Q: What is the target, and where does the antibody sit?

A: It is a DUF4406 domain-containing protein, possibly just one domain of it. The antibody Fv is modelled against a mostly helical surface. Every binding verdict here is a prediction drawn from a computed structure, and nothing is measured.

Q: These are the starting sequences, numbered sequentially along each chain.

Target: MRIYISGKMTGLDKKEYVGKFNAAEKRLRGEGYEVINPVTVDAYGLDYEKSMAIDLILLESCDGIYMLDNWKESKGARIERNHAMSMGIIILYENQPVFQKFTDSIRSVTEKITEVAGI

Antibody: VH: EVQLVESGGGLVQPGGSLRLSCAASGFTSRSLFSHWVRQAPGKGLEWVASIETNVDDTSYADSVKGRFTISADTSKNTAYLQMNSLRAEDTAVYYCARGETFASSSLYVDTGVTLAYWGQGTLVTVSS VL: DIQMTQSPSSLSASVGDRVTITCRASQSIFKYVAWYQQKPGKAPKLLIYSGGTLQSGVPSRFSGSRSGTDFTLTISSLQPEDFATYYCQQRFYIPFTFGQGTKVEIK

Folding the sequences together gives this model.
């Protein structure tokens, strides 16, 4: 399962937002997810529209989007969240009880599929 | 059978207030992602405000910011639009609308990207 | 704000005609355009969303397409019930702006 990290970059110091995105990546990889972390796209210094287009394409390859708790303050994160809704991509929120329930539900479904397949 | 029913429209003087309601039925999700869209007589459609209750998020068109407040009561499956400091240019039919709701084992709910369901509209007239 | 420039403002057509309505977005909005039909005294009706996906119950003579920031609604063979006003709306980012509308009238 692959998860895209979404949150505020514009208006924050680079050290701050890179730190927040990388911490979220570490947490999600520790829970067994593949992660797409868009801070790499930001590092190329592309204009906002080109960066957003690349980020939306990357998000389309994911099963879930992980919203950092500053997402409401970010135009880019709101656009990405809206895109995820439209594509049927699962929306997760940092430090929300819903994230834990989703994780448990995915493990349960995965275990059932493995059992049926005889793996 | 999804239904959206607006109420609360009427005639009001400039500077006055009205509260519109949008009662929803037939939706499988108890979360509300509701929108208000208005249409002045003989004019086009204008998005006014949106509310998403799951994440406590509200948004407004610049023309109504500071005067209108969108809210919801999820226990009644109802959204509200409180309109204060009304002006003549607020005269319009006010529609509530929602996107499709997909209820499943997924955390996903359908988006506000589409306005698949509309109420009948309620007329607000702001005139002396 | 994202402007949606809709053209034409009005058109006259006969039953059976192919009708094309265009919206241009003032910036990239990906595929996030919806098309609505509105008859006098009625609420708008969703026809097409995500630039080209047909809403359930909408006749297949309606179609949508995208080329960059240009979005097109096509009615392949106009029917008597299709005389109405049509609106595009972008759903990419707030404010969720509409085009000014296209009135399709009987010739």
């Amino acid at each position: 399962m692959r998860i895209y990290i979404s949150g505020k970059m514009t208006g924050l110091d680079k050290k701050e937002y890179v730190g927040k995105f990388n911490a979220a990546e570490k947490r999600l990889r520790g829970e067994g997810y593949e992660v797409i972390n868009p801070v790499t796209v930001d590092a190329y210094g592309l204009d906002y529209e080109k960066s957003m287009a690349i980020d939306l394409i990357l998000l389309e390859s994911c099963d879930g989007i992980y919203m950092l708790d500053n997402w409401k303050e970010s135009k880019g994160a709101r656009i990405e969240r809206n895109h995820a809704m439209s594509m049927g991509i699962i929306i997760l929120y940092e430090n929300q009880p819903v994230f834990q329930k989703f994780t448990d539900s995915i493990r349960s479904v995965t275990e059932k599929i493995t059992e049926v397949a005889g793996i | 059978e999804v239904q959206l029913v607006e109420s609360g429209g009427g005639l009001v003087q400039p500077g006055g207030s009205l509260r519109l309601s949008c009662a929803a039925s037939g939706f499988t999700s108890r979360s509300l992602f509701s929108h208000w869209v208005r249409q002045a007589p003989g004019k086009g459609l204008e998005w006014v405000a949106s509310i998403e209750t799951n994440v406590d998020d509200t948004s407004y068109a610049d023309s109504v910011k500071g005067r209108f407040t969108i809210s919801a009561d999820t226990s009644k499956n109802t959204a509200y639009l409180q309109m204060n400091s009304l002006r003549a240019e607020d005269t319009a039919v006010y529609y509530c609308a929602r996107g499709e709701t997909f209820a499943s084992s997924s955390l996903y709910v359908d988006t506000g990207v589409t306005l698949a369901y509309w109420g009948q509209g309620t007329l607000v007239t702001v005139s002396s | 704000d994202i402007q949606m420039t809709q053209s034409p403002s009005s058109l006259s057509a006969s039953v059976g005609d192919r009708v094309t309505i265009t919206c241009r977005a003032s910036q990239s909005i990906f595929k996030y355009v919806a098309w609505y039909q509105q008859k006098p005294g009625k609420a708008p009706k969703l026809l097409i969303y995500s630039g080209g996906t047909l809403q359930s119950g909408v006749p297949s003579r309606f179609s949508g397409s995208r080329s960059g920031t240009d979005f097109t609604l096509t009615i392949s063979s106009l029917q008597p019930e299709d005389f109405a006003t049509y609106y595009c709306q972008q759903r990419f980012y707030i404010p969720f702006t509409f085009g000014q509308g296209t009135k399709v009238e009987i010739k």

What happens in the first round, with heavy-chain D56N+L107A+Y108T and light-chain F30M?

A: Heavy-chain Asp56 makes a backbone hydrogen bond with target Lys72, while Leu107 and Tyr108 graze the target. Light-chain Phe30 rests on target Leu56. Predicted binding is much weaker. No reliable placement emerges, so the cause is unclear, and the start remains the parent sequence.

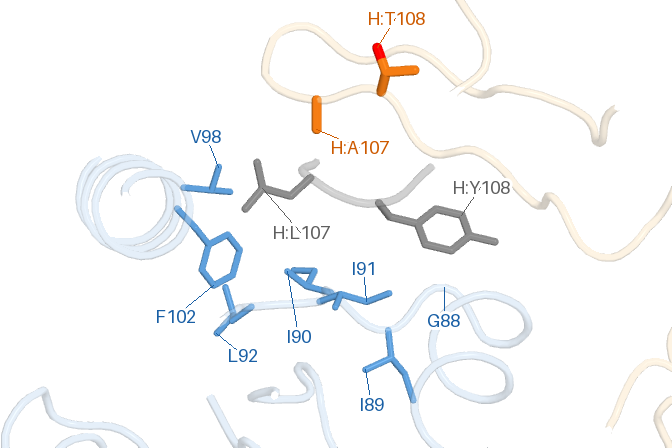
Heavy-chain L107A+Y108T is laid onto the earlier pose near target Ile90 and Ile91, with old side chains gray, new ones orange and target residues blue. Here and below, any dashes link polar atoms that lie close in one sampled model; the text follows the consensus of the predictions, so the two can differ.

Q: What about heavy-chain D57F with light-chain R91N+F92L+Y93D?

A: Heavy-chain Asp57 forms a salt bridge with target Arg78. Light-chain Arg91 and Phe92 make backbone hydrogen bonds with target Asn82; Phe92 also meets target Ile79, and Tyr93 lies against target Lys75, Arg78 and Ile79.

This variant is predicted to bind more tightly and becomes the parent sequence. In a shifted pose, heavy-chain Phe57 nestles against target Trp71, Lys72 and Arg78. Light-chain Asp93 takes over the salt bridge, Ile94 reaches that same arginine, and the backbone bonds survive. The combination plausibly adds nonpolar contact while keeping the charge paired, although heavy-chain Phe33 leaves target Met85.

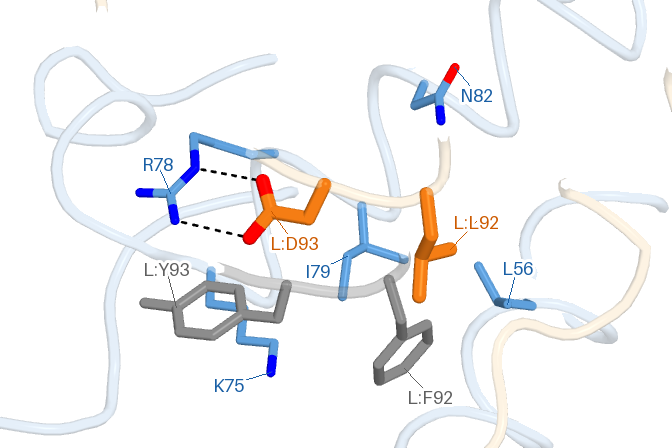
Light-chain F92L+Y93D is shown with target Lys75, Arg78, Ile79 and Asn82.

Q: And heavy-chain S104R with light-chain F30R+L92Y+I94T?

A: Heavy-chain Ser104 has no lasting contact. Light-chain Phe30 covers target Ala53 and Leu56, Leu92 meets target Ile79 and Asn82, and Ile94 leans on target Arg78.

The set is predicted to be severely damaging. Heavy-chain Arg104 bonds to the backbone of target Gly88, light-chain Arg30 pairs with target Glu60, and Tyr92 keeps the leucine's partners. However, light-chain Thr94 loses target Arg78, and Asn91 loses its backbone bond. The new polar contacts apparently cannot repay those losses.

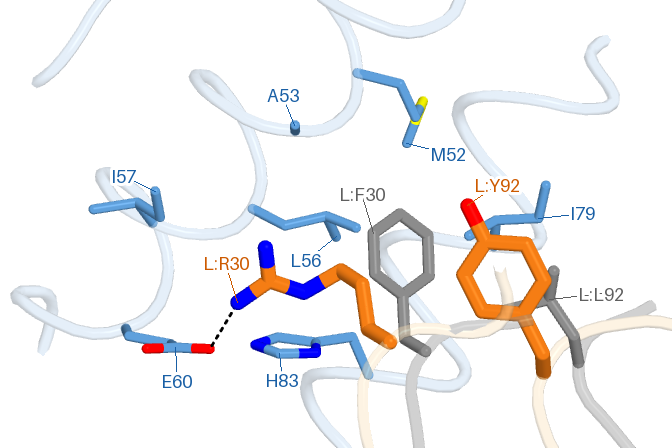
Light-chain F30R+L92Y appears beside target Leu56, Glu60 and Ile79.

Q: How does heavy-chain F57Q+Y108W fare?

A: Phe57 sits against target Trp71, Lys72 and Arg78; Tyr108 brushes target Lys112. The pair is predicted to bind far more weakly, and its position is too uncertain to assign contacts. Losing the ring at 57 is a plausible cause, but the bulky Trp108 may contribute.

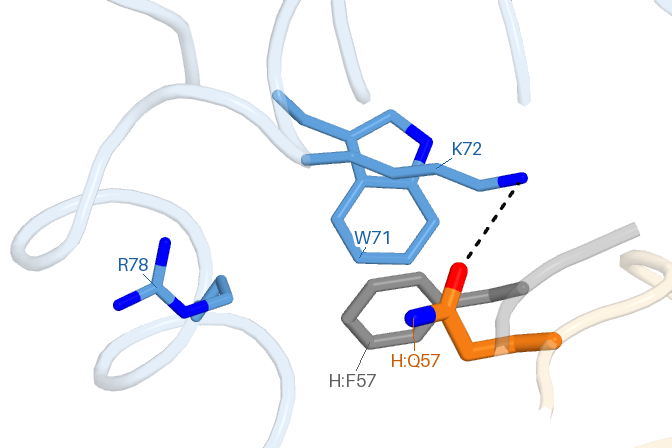
Heavy-chain F57Q is shown by target Trp71, Lys72 and Arg78.

Q: What of heavy-chain F102Y+S105I+Y108P with light-chain N91D?

A: Heavy-chain Phe102 rests on target Lys112, Tyr108 skims it, and Ser105 is free. Light-chain Asn91 has its backbone bond with target Asn82.

Predicted binding is about the same, so the parent sequence stays. Heavy-chain Tyr102 moves to target Met85 and Ser86, Ile105 finds target Ile90 and Val109, and Pro108 has no stable partner. Light-chain Asp91 keeps the bond. The heavy-chain loop seems to exchange contacts without net gain.

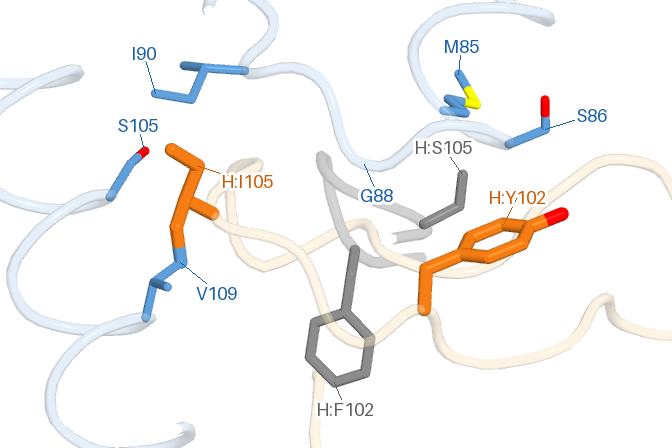
Heavy-chain F102Y+S105I is shown near target Met85, Ser86, Ile90 and Val109, with the old binder laid onto the new pose.

Q: And heavy-chain F57T+F102Y?

A: Phe57 contacts target Trp71, Lys72 and Arg78, and Phe102 contacts target Lys112. Here predicted binding is much weaker. Thr57 offers only a hydrogen bond to target Lys72, Tyr102 grazes target Met85 and Ser86, and light-chain Asn91 and Ile94 lose their contacts. Since F102Y was tolerated in different company, suspicion falls on threonine, which is too small to cover the ring's surface.

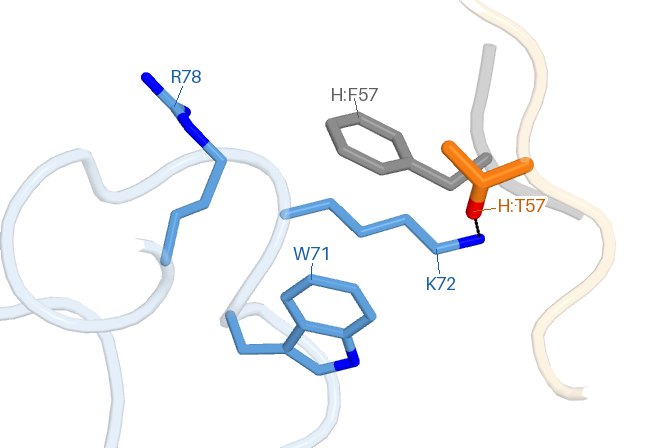
Heavy-chain F57T is drawn with target Trp71, Lys72 and Arg78.

Q: What comes of heavy-chain S105M+L107W+D110S with light-chain D93Q?

A: Heavy-chain Ser105 and Asp110 have no firm partners, while Leu107 touches target Val109. Light-chain Asp93 pairs with target Arg78 and touches target Ile79.

These replacements are predicted to be highly damaging. Heavy-chain Trp107 reaches target Phe102, Tyr108 gains target Ile91 and Tyr93, and Met105 and Ser110 make only glancing contact. Neutral light-chain Gln93 keeps target Ile79 but loses the salt bridge, and Asn91 and Ile94 let go too. Those losses probably outweigh the gains.

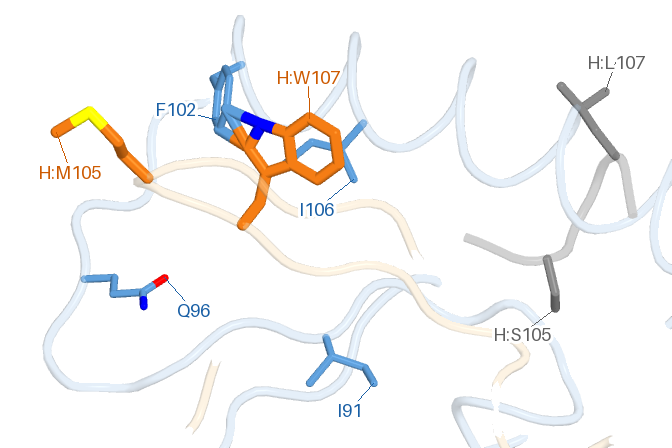
Heavy-chain S105M+L107W is shown near target Gln96 and Phe102, with the old binder laid onto the new pose.

Q: What about heavy-chain E100D with light-chain F30W?

A: Heavy-chain Glu100 has no regular partner; light-chain Phe30 covers target Ala53 and Leu56. The pair is predicted to be advantageous and is carried forward. Light-chain Trp30 extends to target Met52, Asp93 settles against target Arg78, and heavy-chain Asp100 just reaches target Lys112. The larger ring likely buries more of this hydrophobic patch, though neither replacement is tested alone.

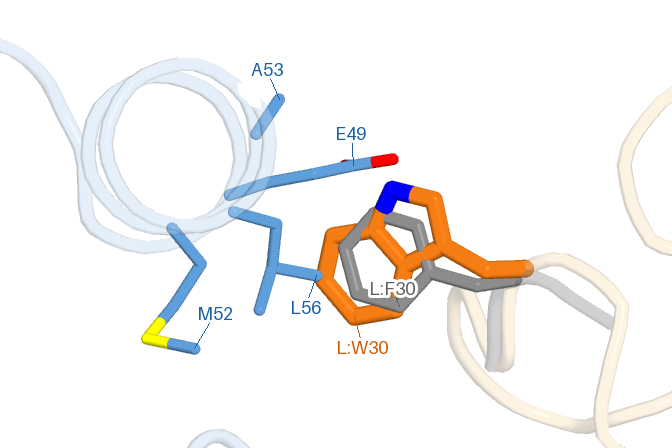
Light-chain F30W is shown with target Met52, Ala53 and Leu56.

Q: And heavy-chain F57H+Y108F with light-chain S28T+Y32L?

A: Heavy-chain Phe57 spans target Trp71, Lys72 and Arg78, and Tyr108 skims target Ser86 to Gly88. Light-chain Ser28 brushes target Glu49, while Tyr32 hydrogen-bonds to target His83 and lies against it and Ser86.

The variant is predicted to bind much more weakly. Heavy-chain His57 and light-chain Ile94 lose target Arg78. Light-chain Leu32 still touches target His83 but lacks a hydroxyl to bond with it, and Lys31 loses its bond to target Ser86. Heavy-chain Phe108 and light-chain Thr28 remain marginal, so positions 57 and 32 are the likelier causes.

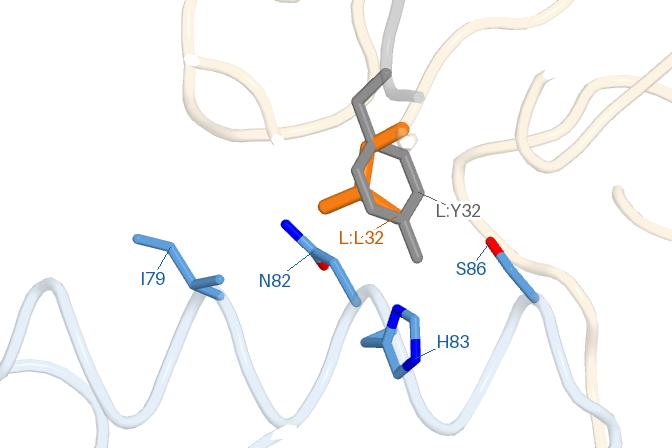
Light-chain Y32L appears with target His83 and Ser86.

Q: How does heavy-chain T28L+D100E+L107T with light-chain L92Y do?

A: Of these heavy-chain residues, only Asp100 reaches the target, faintly, at Lys112. Light-chain Leu92 touches target Ile79 and bonds with target Asn82.

Predicted binding is far weaker. The new heavy-chain residues make no lasting contact. Light-chain Tyr92 keeps target Ile79 but loses the backbone bond, and Trp30 slips off target Met52. Both variants with Tyr92 fare poorly, hinting that it fits less well than leucine, though other replacements accompany it each time.

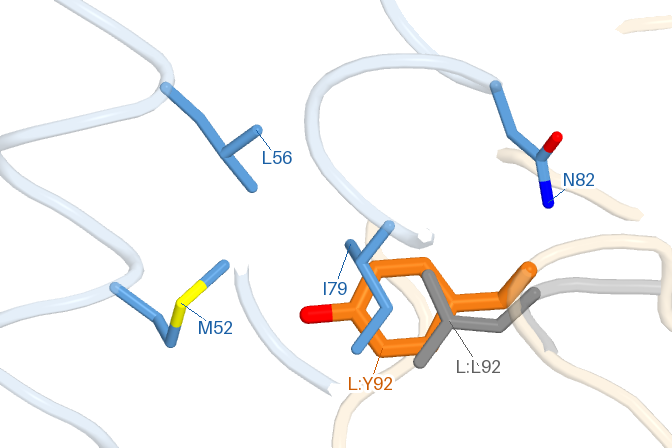
Light-chain L92Y is drawn near target Ile79 and Asn82.

Q: What about heavy-chain Y108V with light-chain G52S?

A: Heavy-chain Tyr108 skims target Ser86 to Gly88, and light-chain Gly52 has no partner. The pair is predicted to be tolerated, and the parent sequence stays. Neither new residue engages the target, suggesting there is little to lose here.

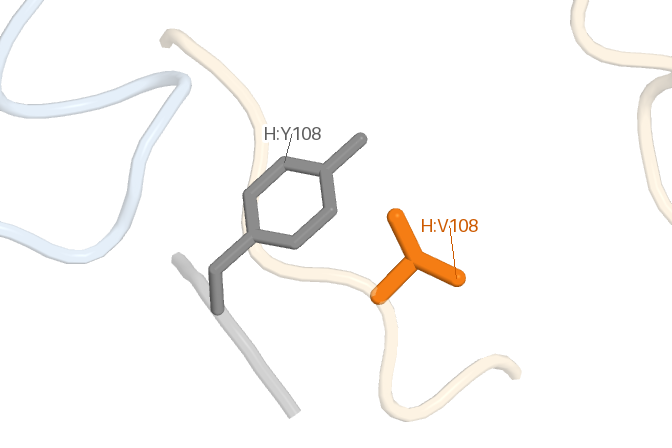
Heavy-chain Y108V is shown with the old binder laid onto the new pose and no target residue close enough to draw.

Q: And heavy-chain Y108S+V109I?

A: Both old residues lightly touch the target around Ser86 and Gly88. Predicted binding is essentially unchanged, and the pair is not kept. Ser108 loses contact, while Ile109 grazes the same residues as valine. Both positions appear peripheral.

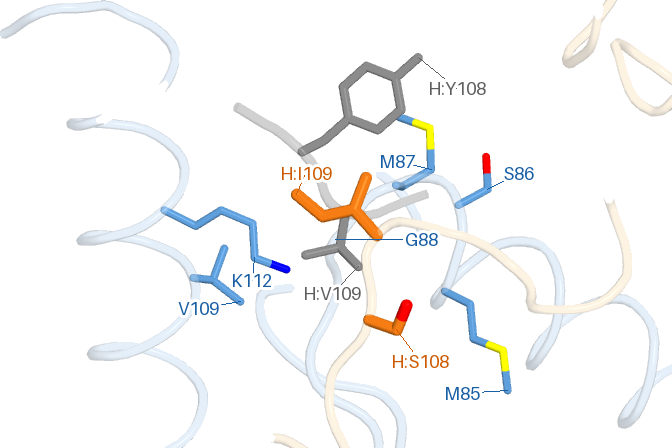
Heavy-chain Y108S+V109I is shown near target Met85, Ser86, Met87 and Gly88.

Q: What happens with heavy-chain E52Q and light-chain N91G+L92G+I94V?

A: Heavy-chain Glu52 forms a salt bridge with target Arg81. Light-chain Asn91 and Leu92 bond with target Asn82, Leu92 touches target Ile79, and Ile94 meets target Arg78.

The set is predicted to be very damaging, and no dependable complex forms in the model. Removing a charge, trimming nonpolar side chains and loosening the loop with glycines could each contribute.

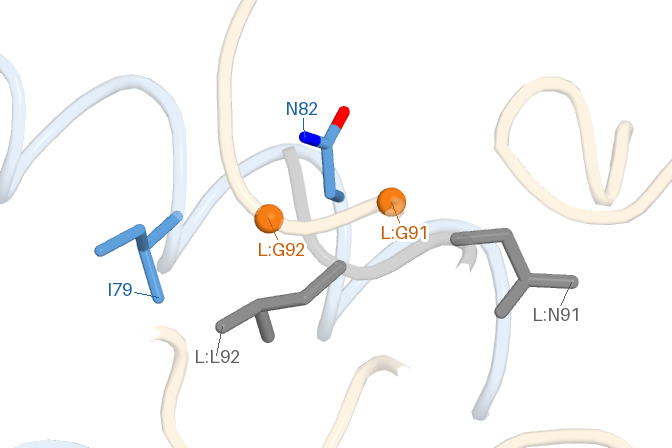
Light-chain N91G+L92G is drawn beside target Ile79 and Asn82.

Q: And heavy-chain R30S+F33W+A116L with light-chain F96Y?

A: None of these residues holds a steady contact in the parent sequence. The variant is predicted to bind more tightly and is kept. Heavy-chain Trp33 rests on target Met85, while the others stay unengaged. Its larger ring may reach a methionine that phenylalanine touches only in some poses, although indirect effects of the other replacements remain possible.

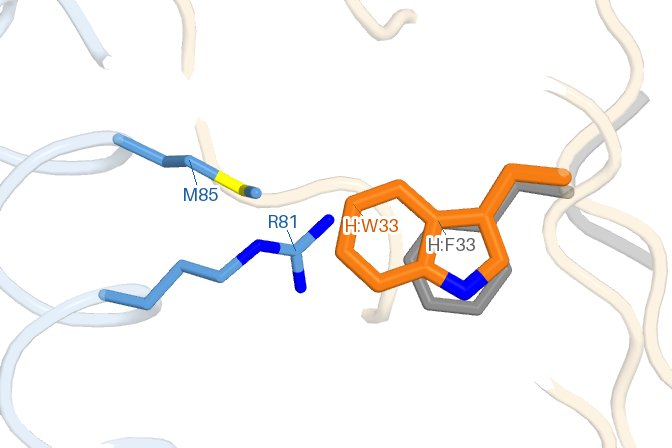
Heavy-chain F33W is shown with target Arg81 and Met85.

Q: Which design is best overall?

A: That last one, carrying heavy-chain R30S+F33W+D57F+E100D+A116L and light-chain F30W+R91N+F92L+Y93D+F96Y. Its interface is confidently modelled, and predicted binding is far stronger than at the start.

Final antibody: VH: EVQLVESGGGLVQPGGSLRLSCAASGFTSSSLWSHWVRQAPGKGLEWVASIETNVDFTSYADSVKGRFTISADTSKNTAYLQMNSLRAEDTAVYYCARGDTFASSSLYVDTGVTLLYWGQGTLVTVSS VL: DIQMTQSPSSLSASVGDRVTITCRASQSIWKYVAWYQQKPGKAPKLLIYSGGTLQSGVPSRFSGSRSGTDFTLTISSLQPEDFATYYCQQNLDIPYTFGQGTKVEIK

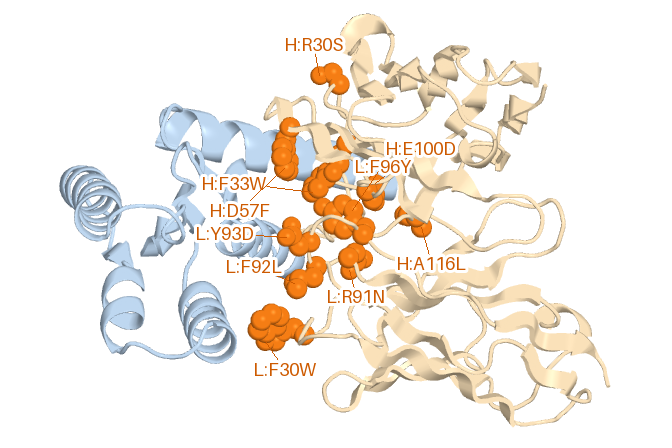
The whole final complex shows the target in pale blue and the binder in pale orange, with side chains that differ from the start as orange spheres.

Q: What does this target want from a binder?

A: The predictions favor large aromatic side chains at three places: heavy-chain Phe57 against target Trp71, Lys72 and Arg78; heavy-chain Trp33 on target Met85; and light-chain Trp30 over target Met52, Ala53 and Leu56. They also favor acids facing the arginines, with heavy-chain Glu52 at target Arg81 and light-chain Asp93 at target Arg78.

Around these, the favored designs keep light-chain Tyr32 bonded to target His83, aliphatic side chains at light-chain 92 and 94, and backbone bonds from light-chain 91 and 92 to target Asn82. Heavy-chain Val55 and Asp56 hold similar bonds with target Lys72.

Heavy-chain 108 accepts several smaller residues. With the caution that replacements always come in groups, the predictions argue against polar residues at heavy-chain 57, tyrosine or glycine at light-chain 92, neutralizing either acid, and trading these central contacts for new ones at the rim.